# Mutating a nanobody against a HIT domain-containing protein

The target is a HIT domain-containing protein: MEDCIFCKIIAGEIPSTKVYEDDDVVAFLDITQTTKGHTLVVPKKHYRNILAMTGEESAELFSKVPQIASKLVDKLHAKGMNILQNNEEIAGQTVFHTHIHLIPRYDENDGFIAKFTAHDYDLAEIAKQING

The starting nanobody, numbered sequentially rather than by an antibody scheme: QVQLQESGGGLVQSGGSLRLSCAASRNDIVLYIMGWYRQAPGNQRELVASISFSGRTKYVDSVKGRFTISRDIAENTVYLQMNSLNPEDTAVYYCKGDLLWSLGPRDYWGKGTQVTVSS

The two are predicted to dock like this:
């Protein structure tokens, strides 16, 4: 808690540009603005990431996302939205307090770039390992 | 994107003092790990001092006890107080902001300010 920048923002110790707040969740603008309106949706309780949350806790957090995302798309005239939630350093998490990125989309050059590489894995083997 | 501008460099006698300032273009330096780096001719740029969003400071061993990093959040400025300067401190000093939570670019650099310490 004391070493968490998002906990300090929630406590009002560090300023933020808030776009939504209730008893459980706060949303504020990401200062990098990867795209116009890039917003973080953050639970007020400190969880490391979604892998440390129950289904109920996760549902409470995600229940706020549709209305916030829809408002961003409508008010900013976005054409779409990417939603990211990164868990652990290897997946790009650098602040270990659960947060959901809402990234409004406007065109191919708006600032959001993703790279994906395909692999030839045996799907039946992967499914066996998961279900097994 | 924050823009950083250093000032306060110059020529000073050995044993003297200088205070460097780093003004940020945005009112949000509290969200960054701010730092001072230096680069002497022929050397790589090295960390001198840093200050985190919580105010915790770190120093390279060669400047401990002589240099102090500080910030004024209201003025959106970071400082480096440099005392007991010696010729080994001669370098271009750079201000850096590291935005910890960024998905993309994290590091933002100033243009640098020259510090020259004469014997």
């Amino acid at each position: 808690m004391e070493d968490c920048i998002f906990c300090k923002i929630i406590a009002g110790e560090i300023p933020s540009t808030k776009v939504y707040e209730d008893d459980d969740v706060v949303a504020f603008l990401d200062i990098t603005q990867t795209t116009k309106g890039h917003t973080l949706v953050v639970p007020k309780k400190h969880y490391r990431n979604i892998l440390a949350m129950t289904g109920e806790e996760s549902a409470e957090l995600f229940s706020k996302v549709p209305q916030i995302a829809s408002k961003l798309v409508d008010k900013l005239h976005a054409k779409g939205m990417n939603i990211l939630q990164n868990n652990e350093e290897i997946a790009g998490q650098t602040v270990f307090h659960t947060h959901i990125h809402l990234i409004p989309r406007y065109d191919e050059n708006d600032g959001f770039i993703a790279k994906f590489t395909a692999h030839d894995y045996d799907l039946a083997e992967i499914a066996k390992q998961i279900n097994g | 994107q924050v823009q950083l501008q250093e000032s306060g460099g110059g020529l000073v006698q050995s044993g003297g003092s200088l205070r460097l300032s780093c003004a940020a273009s945005r009112n949000d330096i509290v969200l960054y790990i701010m730092g001072w780096y230096r680069q002497a001719p022929g050397n790589q740029r090295e960390l001198v001092a840093s200050i985190s969003f919580s105010g915790r400071t770190k120093y390279v061993d060669s400047v401990k006890g002589r240099f102090t990093i500080s910030r004024d959040i209201a003025e959106n400025t970071v400082y480096l107080q440099m005392n007991s300067l010696n010729p080994e401190d001669t370098a271009v000093y750079y201000c850096k902001g590291d935005l910890l939570w960024s998905l993309g670019p994290r590091d933002y650099w100033g243009k640098g300010t020259q510090v020259t310490v004469s014997s």

All structures and binding outcomes here are computational estimates, and none has been measured.

## CDR1 and its neighbouring loops

The first candidate carries the binder mutations L31M and R56Y, and the pair is predicted to be tolerated, with no clear gain or loss. In CDR1, L31 touches only target I31, whereas the longer methionine also reaches target I5 and I14. In CDR2, R56 gives up its salt bridge to target D3, and the tyrosine finds no lasting partner. Binder S54 picks up a hydrogen bond to that aspartate, while binder L100 loses its backbone hydrogen bond to target T94. These exchanges may roughly cancel, and the starting design remains the running best.

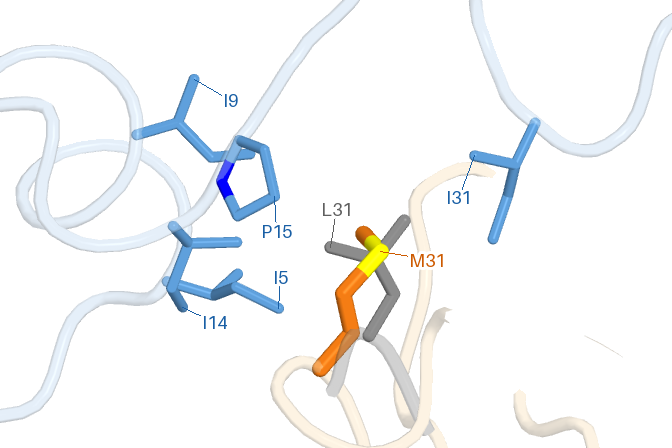
L31M near target I5, I14 and I31, with the old side chain in gray, the new one in orange and target residues in blue. Each close-up shows one of several predicted models, with close polar atoms joined by dashes; a bond that most other predictions lack is treated as absent in the text.

Y32H with L100T is predicted to bind more weakly. In the running best, Y32 rests against target I31, and L100 in CDR3 lies against target V95. The candidate has no reliable placement on the target, so its new contacts cannot be read. Both mutations put a more polar side chain beside a hydrophobic one, which is a plausible cost.

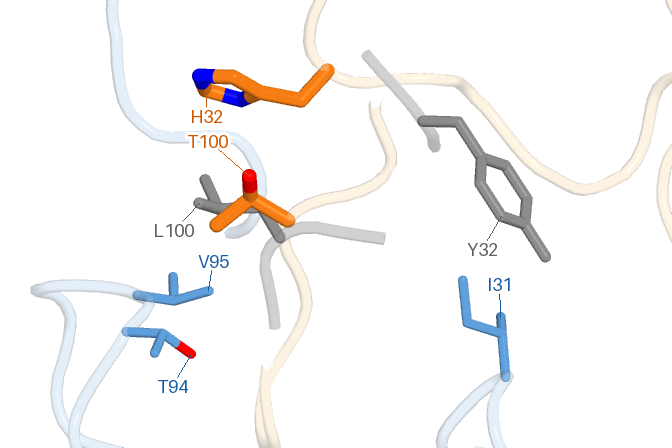
L100T and Y32H with target I31, T94 and V95.

The next candidate combines L31Y, L100K and L103W, for a predicted gain. Y31 spreads across target I5, I14 and I31 and makes a hydrogen bond to the backbone of target P15, which a leucine side chain cannot do. W103 trades the leucine's contact with target H101 for packing against target T32, hydrogen bonds to target T32 and T34, and a backbone hydrogen bond to target T94. K100 only grazes target V95 and loses the backbone bond to target T94, but binder W101 now makes such a bond, and binder S102 bonds to target D30.

Both new aromatic residues offer a broad surface along with a polar group, which seems to suit this mixed site, although their contributions cannot be separated. All three mutations enter the running best.

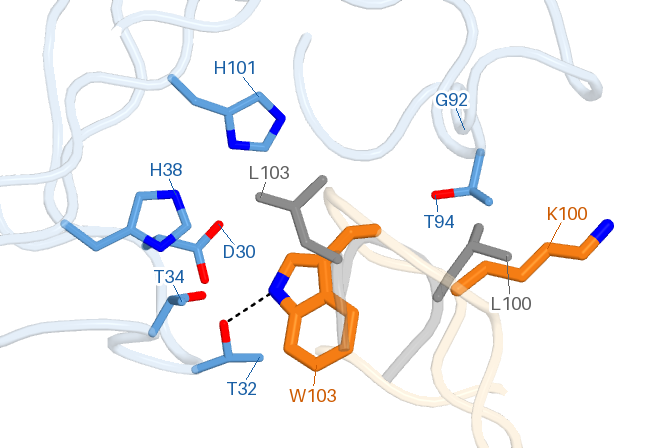
L103W and L100K among target D30, T32, T34, T94 and H101.

Y31W together with R106P is predicted to be severely damaging. The model cannot settle on a bound arrangement, so any explanation rests on the old contacts. Tryptophan is bulkier than Y31 and lacks its hydroxyl, the likely link to the target P15 backbone. R106 makes only glancing contact with target T32, but proline there could distort CDR3.

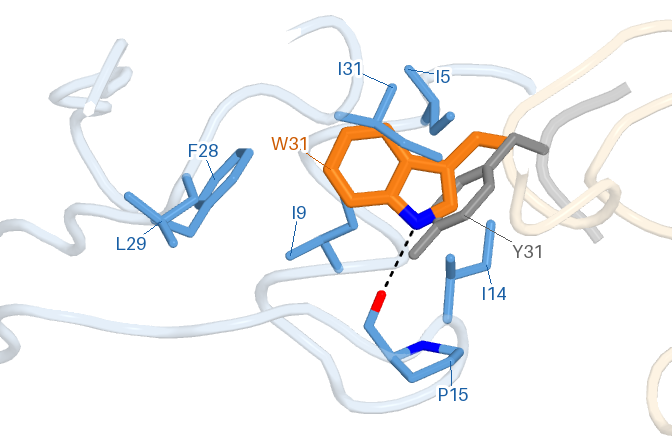
Y31W beside target I5, I14, P15 and I31.

With Y31L and S102T, the nanobody is less likely to bind, by the model. L31 keeps target I5 and I31 but loses both target I14 and the hydrogen bond to target P15. T102 preserves the serine's bond to target D30 and its contact with target L40, and adds target H101. Elsewhere, binder F53 loses target I14 and binder W101 loses target I9. Since position 102 keeps its partners, thinner coverage of the isoleucine patch and the missing bond look the likelier causes.

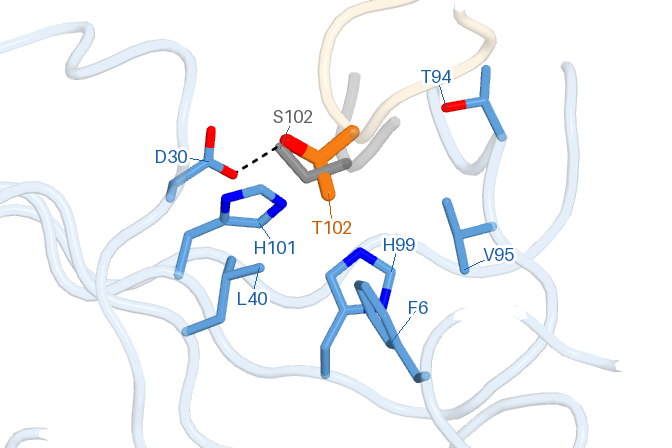
S102T with target D30, L40 and H101.

Pairing Y31F with R56F gives a predicted loss. F31 covers the same target isoleucines as tyrosine, but without the hydroxyl it makes no bond to target P15. F56 lies against target D3, replacing the arginine's salt bridges to target E2 and D3. Each mutation removes a polar interaction, and either could account for the result.

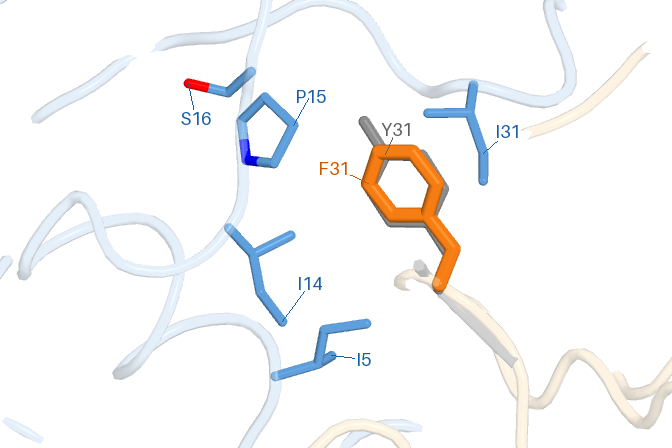
Y31F near target I5, I14, P15 and I31.

## The CDR2 edge and CDR3

F53G plus R56Q is predicted to bind far more weakly. In the running best, the F53 ring lies across target D3, C4, I5 and I14, and R56 pairs with the acidic residues near the target's N-terminus. Glycine removes the ring and glutamine removes the charge. No dependable complex emerges, perhaps because CDR2 has little left to hold on with.

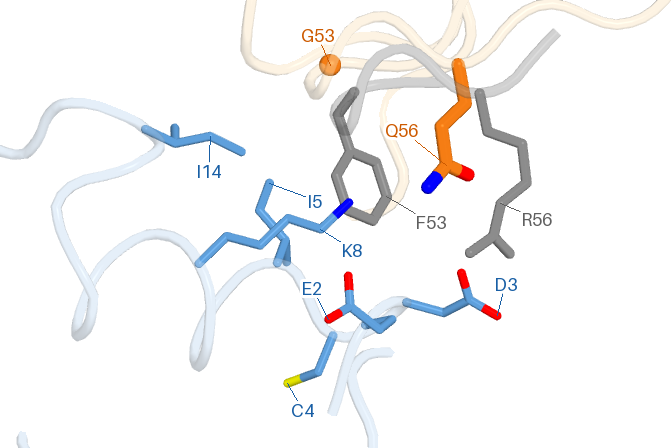
F53G and R56Q facing target E2, D3, C4, I5 and I14.

A candidate with F53L, W101S and G104P shows a large predicted loss. W101 ordinarily fills a pocket lined by target I5, F6, I9, F28, I31 and L40, and hydrogen-bonds to target D30. Serine is much too small to fill that space. Leucine also shrinks the side chain at binder position 53, and proline constrains the loop where G104 skims target T94. An emptied pocket is an appealing explanation, but the new complex is too uncertain to inspect and all three mutations may contribute.

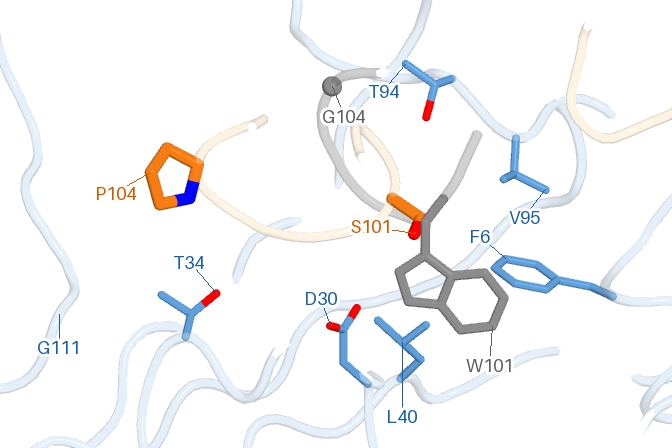
W101S and G104P with target F6, D30, L40 and T94.

F53E and R106G are predicted to be strongly damaging together. Glutamate puts a negative charge where phenylalanine meets the acidic target D3 and the hydrophobic target I5 and I14, probably a poor match for both kinds of neighbour. Glycine removes the faint contact of R106 with target T32 and may loosen CDR3. The model offers no trustworthy placement against which to check either idea.

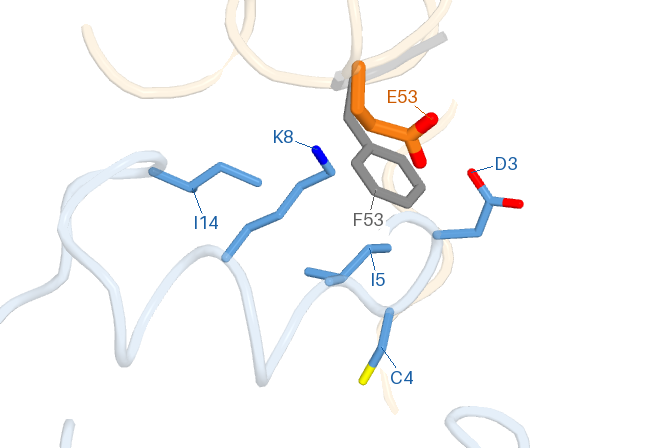
F53E beside target D3, C4, I5, K8 and I14.

R56P and R106F are predicted to be advantageous together. P56 abandons the salt bridges to target E2 and D3 and makes no persistent contact of its own. F106, however, settles against target T32, which arginine only brushes. The ring may give that threonine a better packing surface, and proline might steady CDR2, though the contacts cannot show this. The salt bridges appear dispensable, in keeping with the tolerated candidate that carries R56Y. Both mutations join the running best.

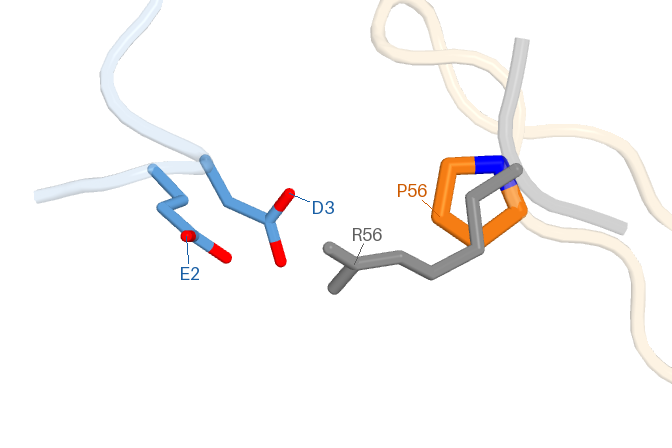
R56P with target E2 and D3.

## The CDR3 tip and the isoleucine patch

The double mutation W101H and W103H makes binding much less likely, by the model. Binder H103 reproduces the tryptophan's contacts with target T32, T34 and T94. Binder H101 keeps only its backbone bond to target T94, losing the hydrogen bond to target D30 and all packing against target I5, F6, I9, F28, D30 and I31. A new backbone bond from binder S102 to target H99 does not make up for this. The contacts point to position 101, where histidine is probably too small and polar for the pocket.

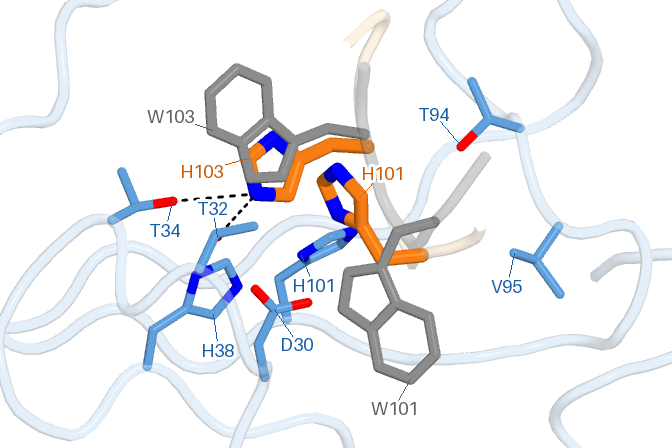
W101H and W103H among target D30, T32, T34 and T94.

Next come Y31L, W101Y and S102T, and the predicted loss is large. No bound geometry is convincing enough to give new contacts. Y31L and S102T already give a loss on an earlier running best, so the steeper drop here suggests that tyrosine cannot replace the double ring of W101 between the target's hydrophobic residues and its D30. The backgrounds differ, which keeps that comparison tentative.

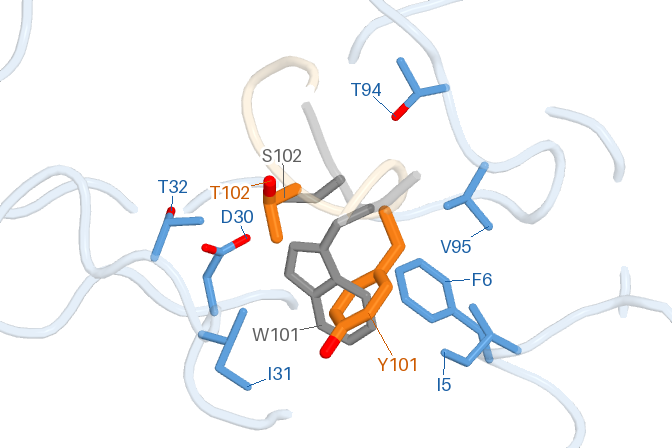
W101Y and S102T near target I5, F6, D30, I31 and T94.

The candidate bearing Y31F, K100R and F106L is predicted to bind much more weakly. F31 again keeps the isoleucine contacts and drops the bond to target P15. K100 lies against target T94 in the running best, whereas R100 merely skims target V95. L106 scarcely reaches target T32, and binder W103 also loses its packing and hydrogen bond there. New contacts from binder W103 to target H101 and from binder G104 to target T94 do not compensate. Weakening the hold on target P15 and T32 at once may explain the size of the loss.

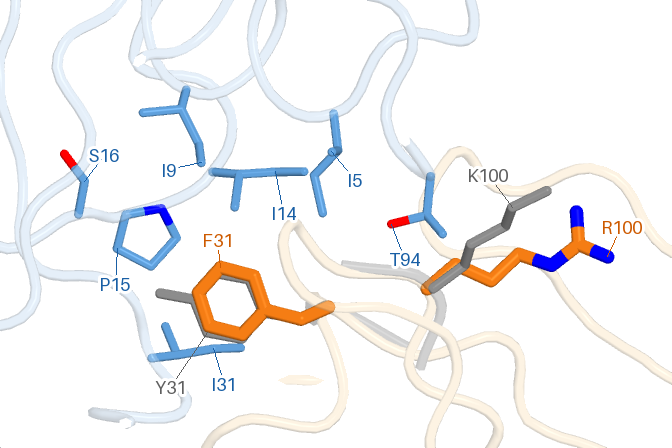
Y31F and K100R with target I5, I14, P15, I31 and T94.

For Y31K with W103H, the model predicts heavy damage. Lysine brings a charge to the hydrophobic patch that Y31 covers, and histidine offers less surface than W103 near target T32 and T34. This candidate cannot be placed with any certainty. Because binder H103 keeps its contacts in the earlier histidine pair, Y31K is the stronger suspect, though W103H is never tested alone.

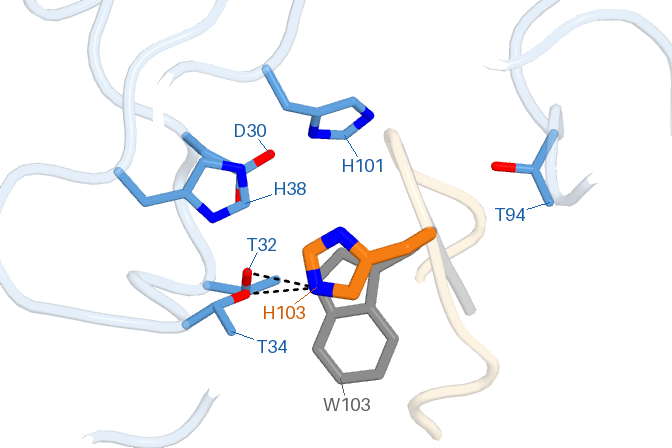
W103H beside target T32, T34, H38 and T94.

Combining V30I and Y31L leads to a large predicted loss. V30 touches target I14 and P15, while I30 touches only target I14. L31 still reaches target I5, I14 and I31 but makes no bond to target P15, and binder F53 gains a contact with target K8. Both mutated residues thus let go of target P15, which suggests that hydrophobic coverage alone is not enough for CDR1.

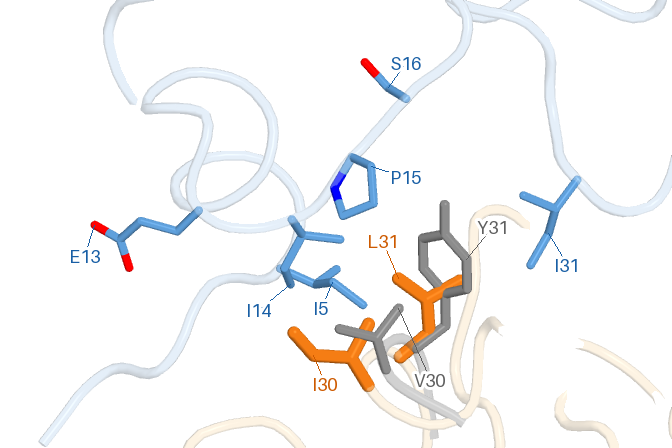
Y31L and V30I near target I5, I14, P15 and I31.

## The flanks of CDR1 and CDR3

With I33T and D98E, the nanobody is predicted to bind more tightly. Neither position has a stable contact with the target before or after mutation, so the contacts do not explain the gain. An indirect effect on the shapes of CDR1 and CDR3 is possible. Both mutations are carried into the running best.

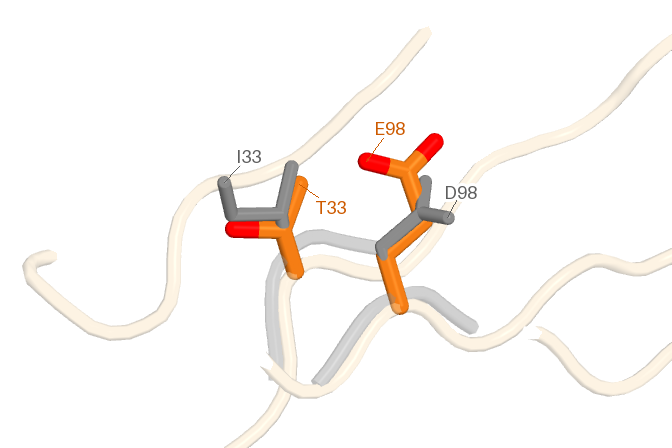
I33T and D98E, with no target residue near enough to be drawn.

## The interface as a whole

The best design overall carries L31Y, I33T, R56P, D98E, L100K, L103W and R106F. It is predicted to bind far more tightly than the starting nanobody, with moderate confidence in the modelled interface.

Its sequence is: QVQLQESGGGLVQSGGSLRLSCAASRNDIVYYTMGWYRQAPGNQRELVASISFSGPTKYVDSVKGRFTISRDIAENTVYLQMNSLNPEDTAVYYCKGELKWSWGPFDYWGKGTQVTVSS

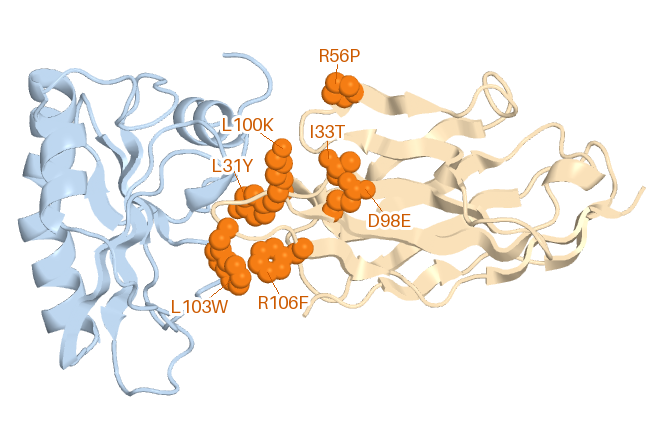
The whole final complex, with the target in pale blue, the binder in pale orange and side chains that differ from the start as orange spheres.

The predictions favor a binder that covers this target's hydrophobic surface with aromatic side chains and adds hydrogen bonds at its edges. Every candidate changes several residues, so preferences at single positions are inferences. In CDR3, tryptophan is favored at 101, filling the pocket around target I5, F6, I9 and F28 while bonding to target D30. A small hydroxyl side chain at 102 also bonds to target D30. Binder W103 and F106 lie against target T32, and the backbone of binder residues 101 to 103 bonds to target T94.

In CDR1, the predictions favor tyrosine at 31, which both covers target I5, I14 and I31 and bonds to the target P15 backbone, with valine beside it at 30. In CDR2 they favor phenylalanine at 53, against target I5 and I14, while a salt bridge from position 56 appears optional. Binder T33 and E98 are favored as a pair, for reasons the contacts do not reveal.

The changes to avoid, by the model, are a smaller side chain at binder position 101, loss of the tyrosine hydroxyl at 31, a charge at 31 or 53, and removal of the rings at 53 and 106. Proline depends on its setting: it accompanies a predicted gain at 56 in CDR2, but large predicted losses at 104 and 106 in CDR3.